The surface that this nanobody covered on its target, a PIN domain protein from Verrucomicrobiota, was mostly helical: a patch of leucine, isoleucine and alanine side chains bordered by arginines and a few acidic residues. All structures and binding effects described here were computed, and none was measured.

Target sequence: MSAGLIIDTGPIVALLNRADTWHEWTVERLTQSSPPLITCEAVLSEAFFILSSVRCGTERLSDAIRSGAILCRFDLAAQTAPVCGLLTKYADVPMSLADACLVRMSELNPGLPILTLDSDFRVYRRNGRQVIPAVLP

Starting nanobody: QVQLVESGGGLVQPGGSLRLSCAASGFLIRFEVMIWVRQAPGKGPEWIAYISPVGSMTRDDSTKGRFTISRDNAKNTLYLQMTSLKPEDTALYYCARPDGPDLPTDYRGPGTQVTVSS

A model of the two together, with the target as the first chain:
Amino acid sequence: MSAGLIIDTGPIVALLNRADTWHEWTVERLTQSSPPLITCEAVLSEAFFILSSVRCGTERLSDAIRSGAILCRFDLAAQTAPVCGLLTKYADVPMSLADACLVRMSELNPGLPILTLDSDFRVYRRNGRQVIPAVLP
Amino acid sequence: QVQLVESGGGLVQPGGSLRLSCAASGFLIRFEVMIWVRQAPGKGPEWIAYISPVGSMTRDDSTKGRFTISRDNAKNTLYLQMTSLKPEDTALYYCARPDGPDLPTDYRGPGTQVTVSS
Repeated sequence: MSAGLIIDTGPIVALLNRADTWHEWTVERLTQSSPPLITCEAVLSEAFFILSSVRCGTERLSDAIRSGAILCRFDLAAQTAPVCGLLTKYADVPMSLADACLVRMSELNPGLPILTLDSDFRVYRRNGRQVIPAVLP
Repeated sequence: QVQLVESGGGLVQPGGSLRLSCAASGFLIRFEVMIWVRQAPGKGPEWIAYISPVGSMTRDDSTKGRFTISRDNAKNTLYLQMTSLKPEDTALYYCARPDGPDLPTDYRGPGTQVTVSS
């Protein structure tokens, strides 16, 4: 599948907070991509927390999820072993649960790059030693 | 930079139809609330329709059955389909992106003139 992106917390917040330093960069990257935008619950939990201090932030994120503009497409219960393996492997970085889920999503969707503001995705590997296709600023 | 550009207005006879377009750039309409507003000569602006990621509605009951708001997220374009037009629909029509659910718009287009006369 050549269409779509896996989206990290940073770009979600930047997209929905017009005052964010990376707002315009994020909008431009998303203008150049095709739907869908997929993510995981761990990322959404982080995004809701951050956007709770942004005017209309949680309402805008809720609407994006309800409309399908951002899709939650990860089953952590089914992926516990590989996710926990990643957390152990990258404990010294450290790796958040959201990062581990996103790396696993990249393994499950090998044609989809990760849109992120986090340079740690240059360090993480998928499938053992493979570089993760990522879009960063 | 945010830009909104309307088109599709013109002179039309009563009972006619028009489809207005609003091309957006610098933001993604699929994540925004967007509205159509009209301003008739000598009157204040009138909020007539809105669309959000989750739904739409026509706010002005007098136009509710004749006007339909829609969008094409792939083209980043907002539409207003107008039917059964009446002389009282004559106005400058513009699209806008509100700055919050109950606040003035932060961006609007220059508008497109709709004139309904025989």

Numbering runs sequentially along each chain and follows no antibody scheme. In the binder's CDR1, L28 rested on target L30 and T31, F31 sat in the nonpolar patch, and E32 formed salt bridges with target R18 and R60. In CDR2, P53 and V54 lay against target D63, with V54 also reaching target R66. In CDR3, D99 paired with target R18 and R55, D106 paired with R18, and R97 brought a like charge close to that same arginine.

Each mutant was made from, and compared with, the best design so far, called the baseline. The first carried I29L, at a CDR1 position with no stable target contact. It scored above the starting design and became the baseline. Leucine made no stable contact either, so the contacts did not explain the gain.

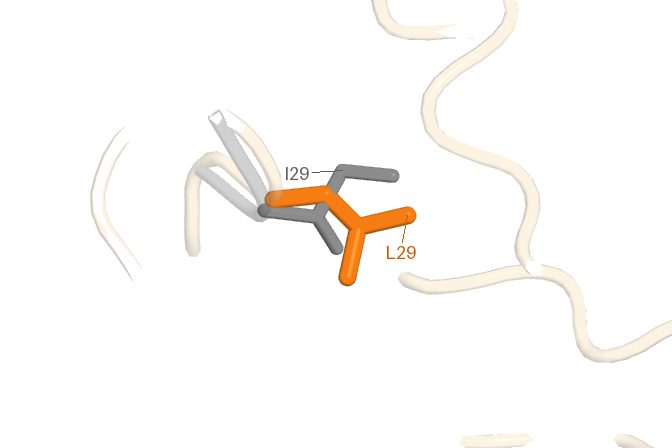
I29L, with the old side chain gray and the new one orange; target residues, blue in other close-ups, are too distant to appear. The close-ups each come from a single predicted structure, whose polar contacts are dashed; the discussion ignores those that don't recur across predictions.

F31K, D99Y and L103D came together. Binder F31 had nestled among target L15, L16, A64, A69 and I70, with a backbone hydrogen bond to R60, while binder D99 paired with target R18 and binder L103 leaned on target R55. The mutant scored far below the baseline. It could not be placed reliably on the target. Burying lysine in a nonpolar pocket was a plausible cause, though the other substitutions may have contributed.

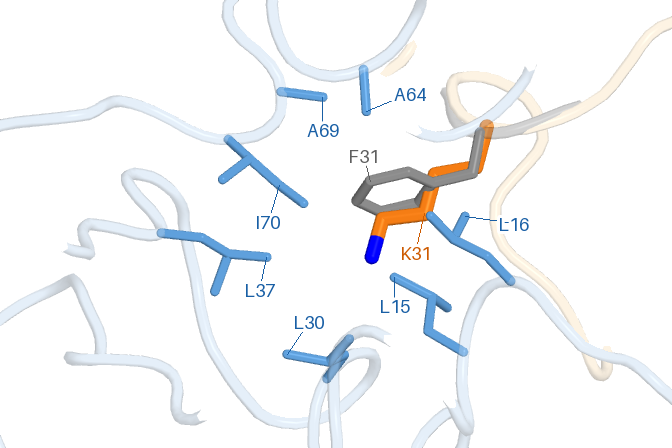
F31K, overlaid on the baseline pose, among target L15, L16, L30, L37, A64, A69 and I70.

G26F and F27Y changed two CDR1 residues that grazed target V27, and L103Y changed the leucine resting on target R55. The modelled interface deteriorated sharply. The new CDR1 rings only brushed the target, Y103 made no lasting contact, and binder D106 lost its salt bridge to target R18, although binder L28 gained packing against V27. The added bulk may have shifted the loops.

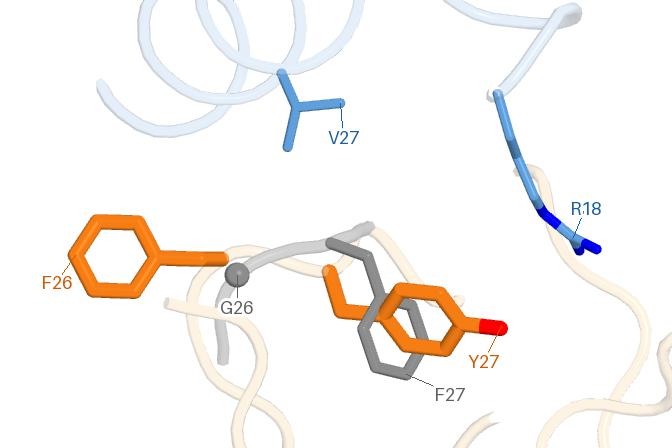
F27Y and G26F near target R18 and V27.

Another mutant combined E32G, P53Q and D106W. Binder E32 had bridged target R18 and R60, P53 had touched target D63, and D106 had paired with R18. The modelled interaction got much weaker, and no dependable pose emerged. Removing two acidic partners of target R18 at once probably hurt.

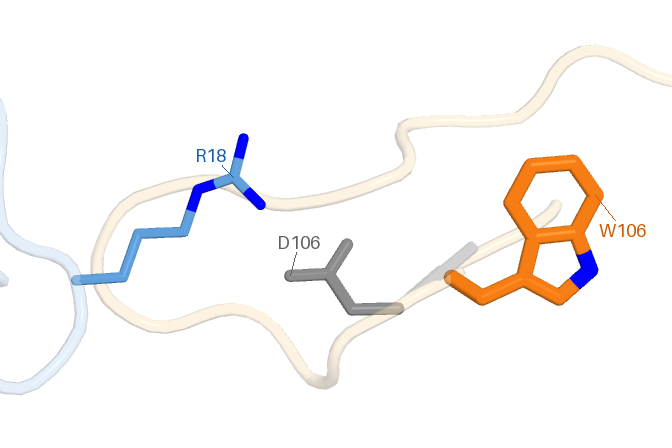
D106W, overlaid on the baseline pose, beside target R18.

In CDR3, G100Y replaced a glycine that skimmed target C56, and T105I a threonine with no regular partner. The modelled interface improved, and both were carried forward. Y100 packed against C56, I105 made no stable contact, and binder L103 let go of target R55. The ring likely covered surface that glycine had left open, but neither substitution was tested alone.

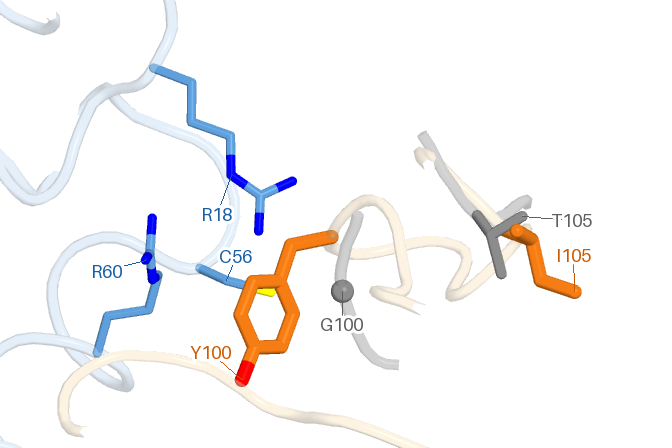
G100Y and T105I with target R18, C56 and R60.

R30Q, D102T and D106E altered binder residues that, respectively, lay against target A69 and formed salt bridges with target R55 and R18. This mutant scored below the baseline. Q30 still met A69 and E106 still paired with R18, while T102 held R55 by a hydrogen bond in place of the salt bridge. These modest differences did not single out a cause.

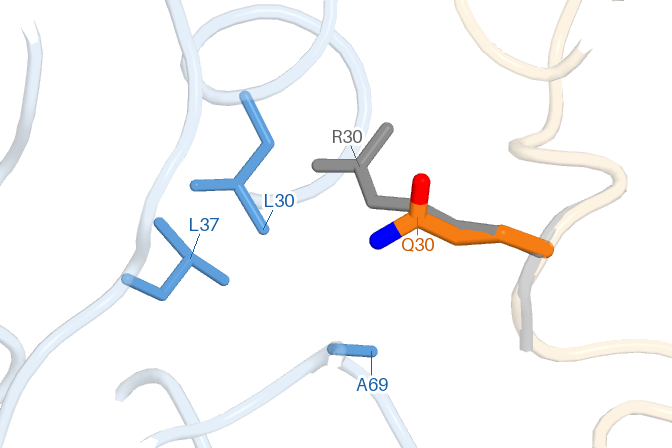
R30Q near target L30, L37 and A69.

F27R, E32G and P53A replaced the binder's light contact with target V27, its acidic partner for target R18 and R60, and its proline against target D63. The modelled interface deteriorated severely, leaving the nanobody without a convincing placement. As in the earlier mutant with E32G, the missing carboxylate was a likely but unproven cause.

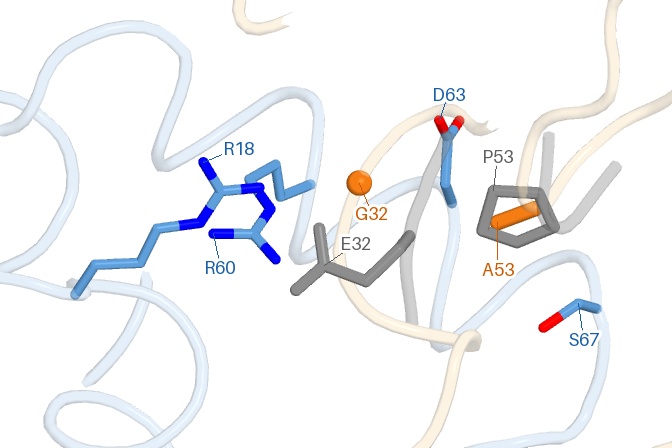
E32G and P53A, overlaid on the baseline pose, with target R18, R60, D63 and S67.

R30Q was then tried alone, replacing the arginine that lay against target A69. The modelled interaction got weaker. Glutamine kept that contact, but binder V54 lost its packing against target S67, suggesting a small shift in how the nanobody sat. R30Q could therefore have accounted for the earlier decline alongside D102T and D106E.

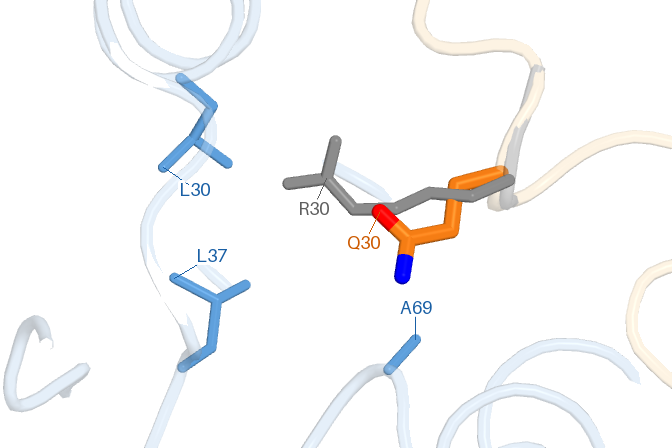
The single substitution R30Q beside target L30, L37 and A69.

E32Q, R97D and D99K rearranged the binder's charges around target R18. E32 had paired with it and with target R60, R97 had pressed against it despite their like charge, and D99 touched it only lightly in this baseline. The mutant scored far lower and had no reliable pose. Any relief of repulsion at position 97 was presumably outweighed by neutralizing E32, adding a lysine, or disturbing the loop.

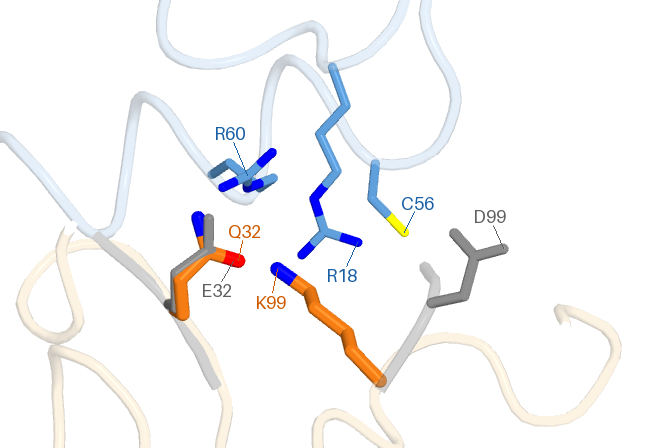
D99K and E32Q, overlaid on the baseline pose, with target R18, C56 and R60.

F31W enlarged the ring in the target's nonpolar pocket, and P98Q replaced a CDR3 proline whose backbone hydrogen-bonded to target R18. The modelled interaction became far weaker. Tryptophan stayed in the pocket but traded target L16 for L37, and Q98 only grazed R18. Binder Y100 gained target E59, while binder V54 and D102 lost target S67 and R55, respectively. The larger ring may have reseated the interface, though its effect could not be separated from that of P98Q.

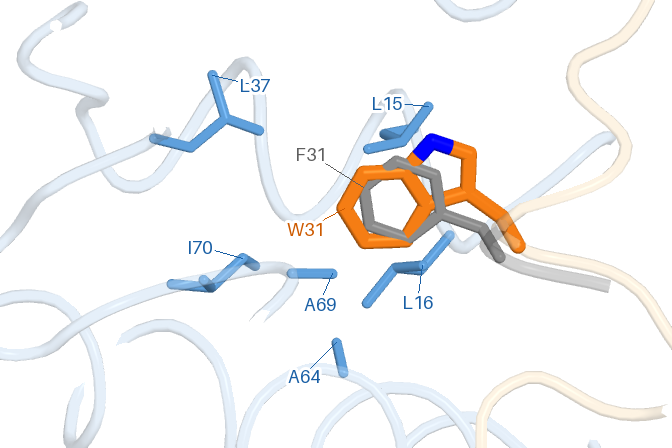
F31W among target L15, L16, L37, A64, A69 and I70.

Of the binder residues changed by V33I, P101G and P104E, only P101 had steady contacts, with target R55 and C56. The mutant scored above the baseline and replaced it. G101 made only glancing contact, I33 and E104 had no stable partners, and binder Y100 now reached target E59. A more flexible CDR3 may have let the tyrosine settle, and extra negative charge may have suited the arginine-rich surface.

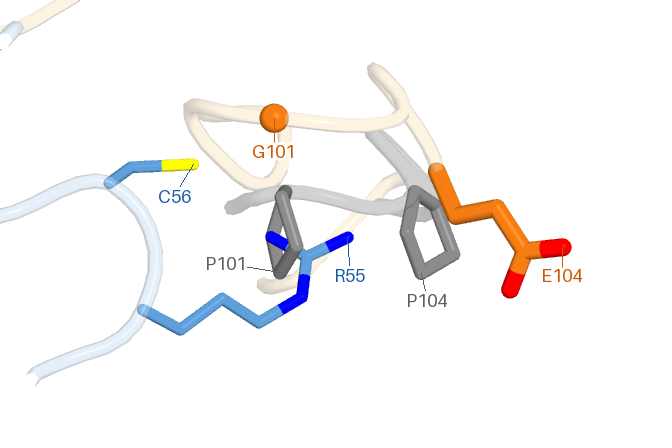
P101G and P104E with target R55 and C56.

D102T and D106E returned, this time with P98A. Binder D102 and D106 had formed salt bridges with target R55 and R18, respectively, and P98 had by now only a faint contact with R18. The modelled interaction got stronger, and all three were kept. E106 preserved its salt bridge, while A98 and T102 made no lasting contact. The contacts did not explain the gain, but the salt bridge from position 102 appeared dispensable here.

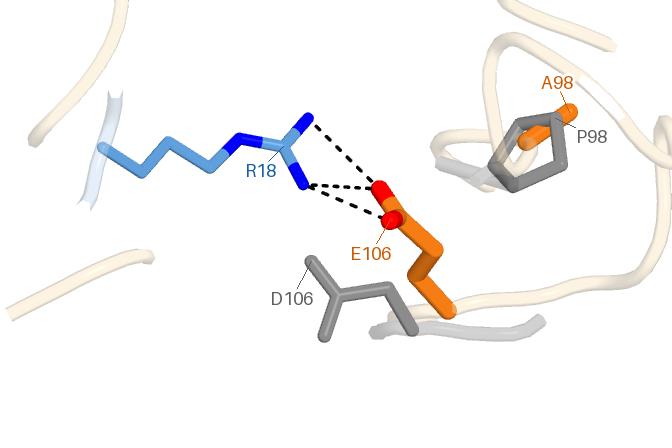
D106E and P98A beside target R18.

L28A and F31M changed the binder leucine lying on target L30 and T31 and the phenylalanine filling the pocket. The modelled interface deteriorated greatly, and no trustworthy pose remained. Alanine probably fell short of the target helix, and flexible methionine may have been a poor substitute for a flat ring.

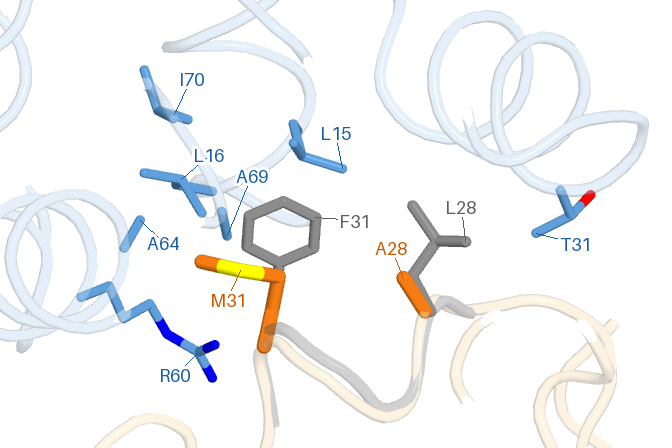
F31M and L28A, overlaid on the baseline pose, with target L15, L16, T31, R60, A64, A69 and I70.

L28V and F31Y altered the same two nonpolar contacts, while Y100R replaced a tyrosine that by then lay across target C56, E59 and R60 and hydrogen-bonded to target D63. This mutant scored far below the baseline. Its placement was too uncertain to assign contacts. A hydroxyl in the nonpolar pocket, a shorter side chain at 28 and a positive charge beside target R60 were all plausible liabilities.

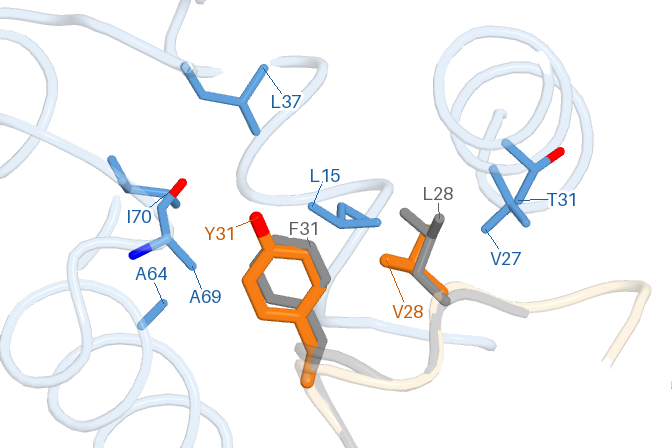
F31Y and L28V, overlaid on the baseline pose, with target L15, V27, T31, L37, A64, A69 and I70.

R30Q was also combined with G55S and M57E. Binder R30 now only skimmed target S34, P35, L37 and A69, and the two CDR2 residues had no stable contacts. The modelled interaction was essentially unchanged, so the baseline stayed. Q30 packed against target A69, binder S55 and E57 found no partners, and binder V54 regained target S67. The earlier cost of R30Q either depended on its surroundings or was offset here.

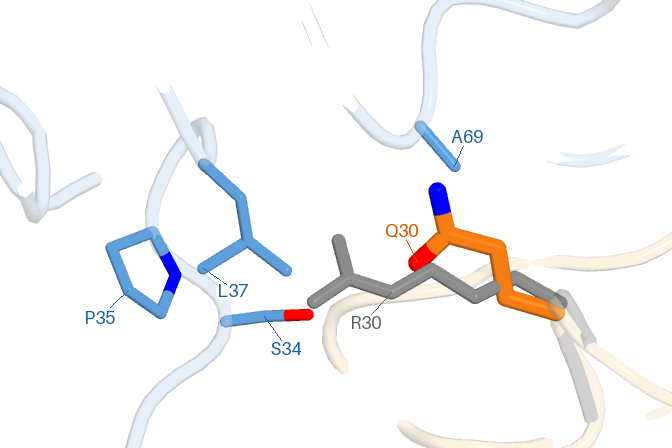
R30Q with target S34, P35, L37 and A69.

The best design carried I29L, V33I, P98A, G100Y, P101G, D102T, P104E, T105I and D106E. It scored far above the starting nanobody, and its interface was predicted with confidence.

Final sequence: QVQLVESGGGLVQPGGSLRLSCAASGFLLRFEIMIWVRQAPGKGPEWIAYISPVGSMTRDDSTKGRFTISRDNAKNTLYLQMTSLKPEDTALYYCARADYGTLEIEYRGPGTQVTVSS

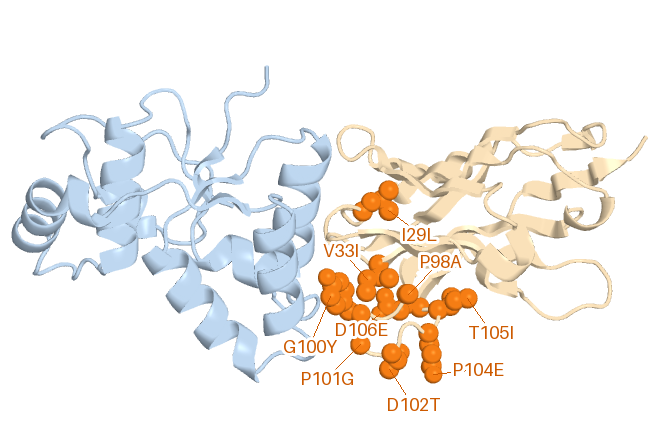
The final complex, with the target pale blue, the binder pale orange and the side chains that differ from the start as orange spheres.

Overall, the predictions favored a nonpolar core with acidic residues facing the target's arginines. In the binder, that meant phenylalanine at 31 for the pocket, leucine at 28 against target L30 and T31, glutamate at 32 between target R18 and R60, and acids at 99 and 106 for target R55 and R18. Binder P53 and V54 supplied compact packing against target D63, and tyrosine at 100 extended the interface across target C56, E59, R60 and D63. The predictions disfavored mutants that replaced binder F31, shortened L28, removed the charge of E32 or put positive charge at 99 or 100, although each of these changes came with other substitutions. Gains came with changes in CDR3 and at noncontacting CDR1 positions, while the core stayed intact.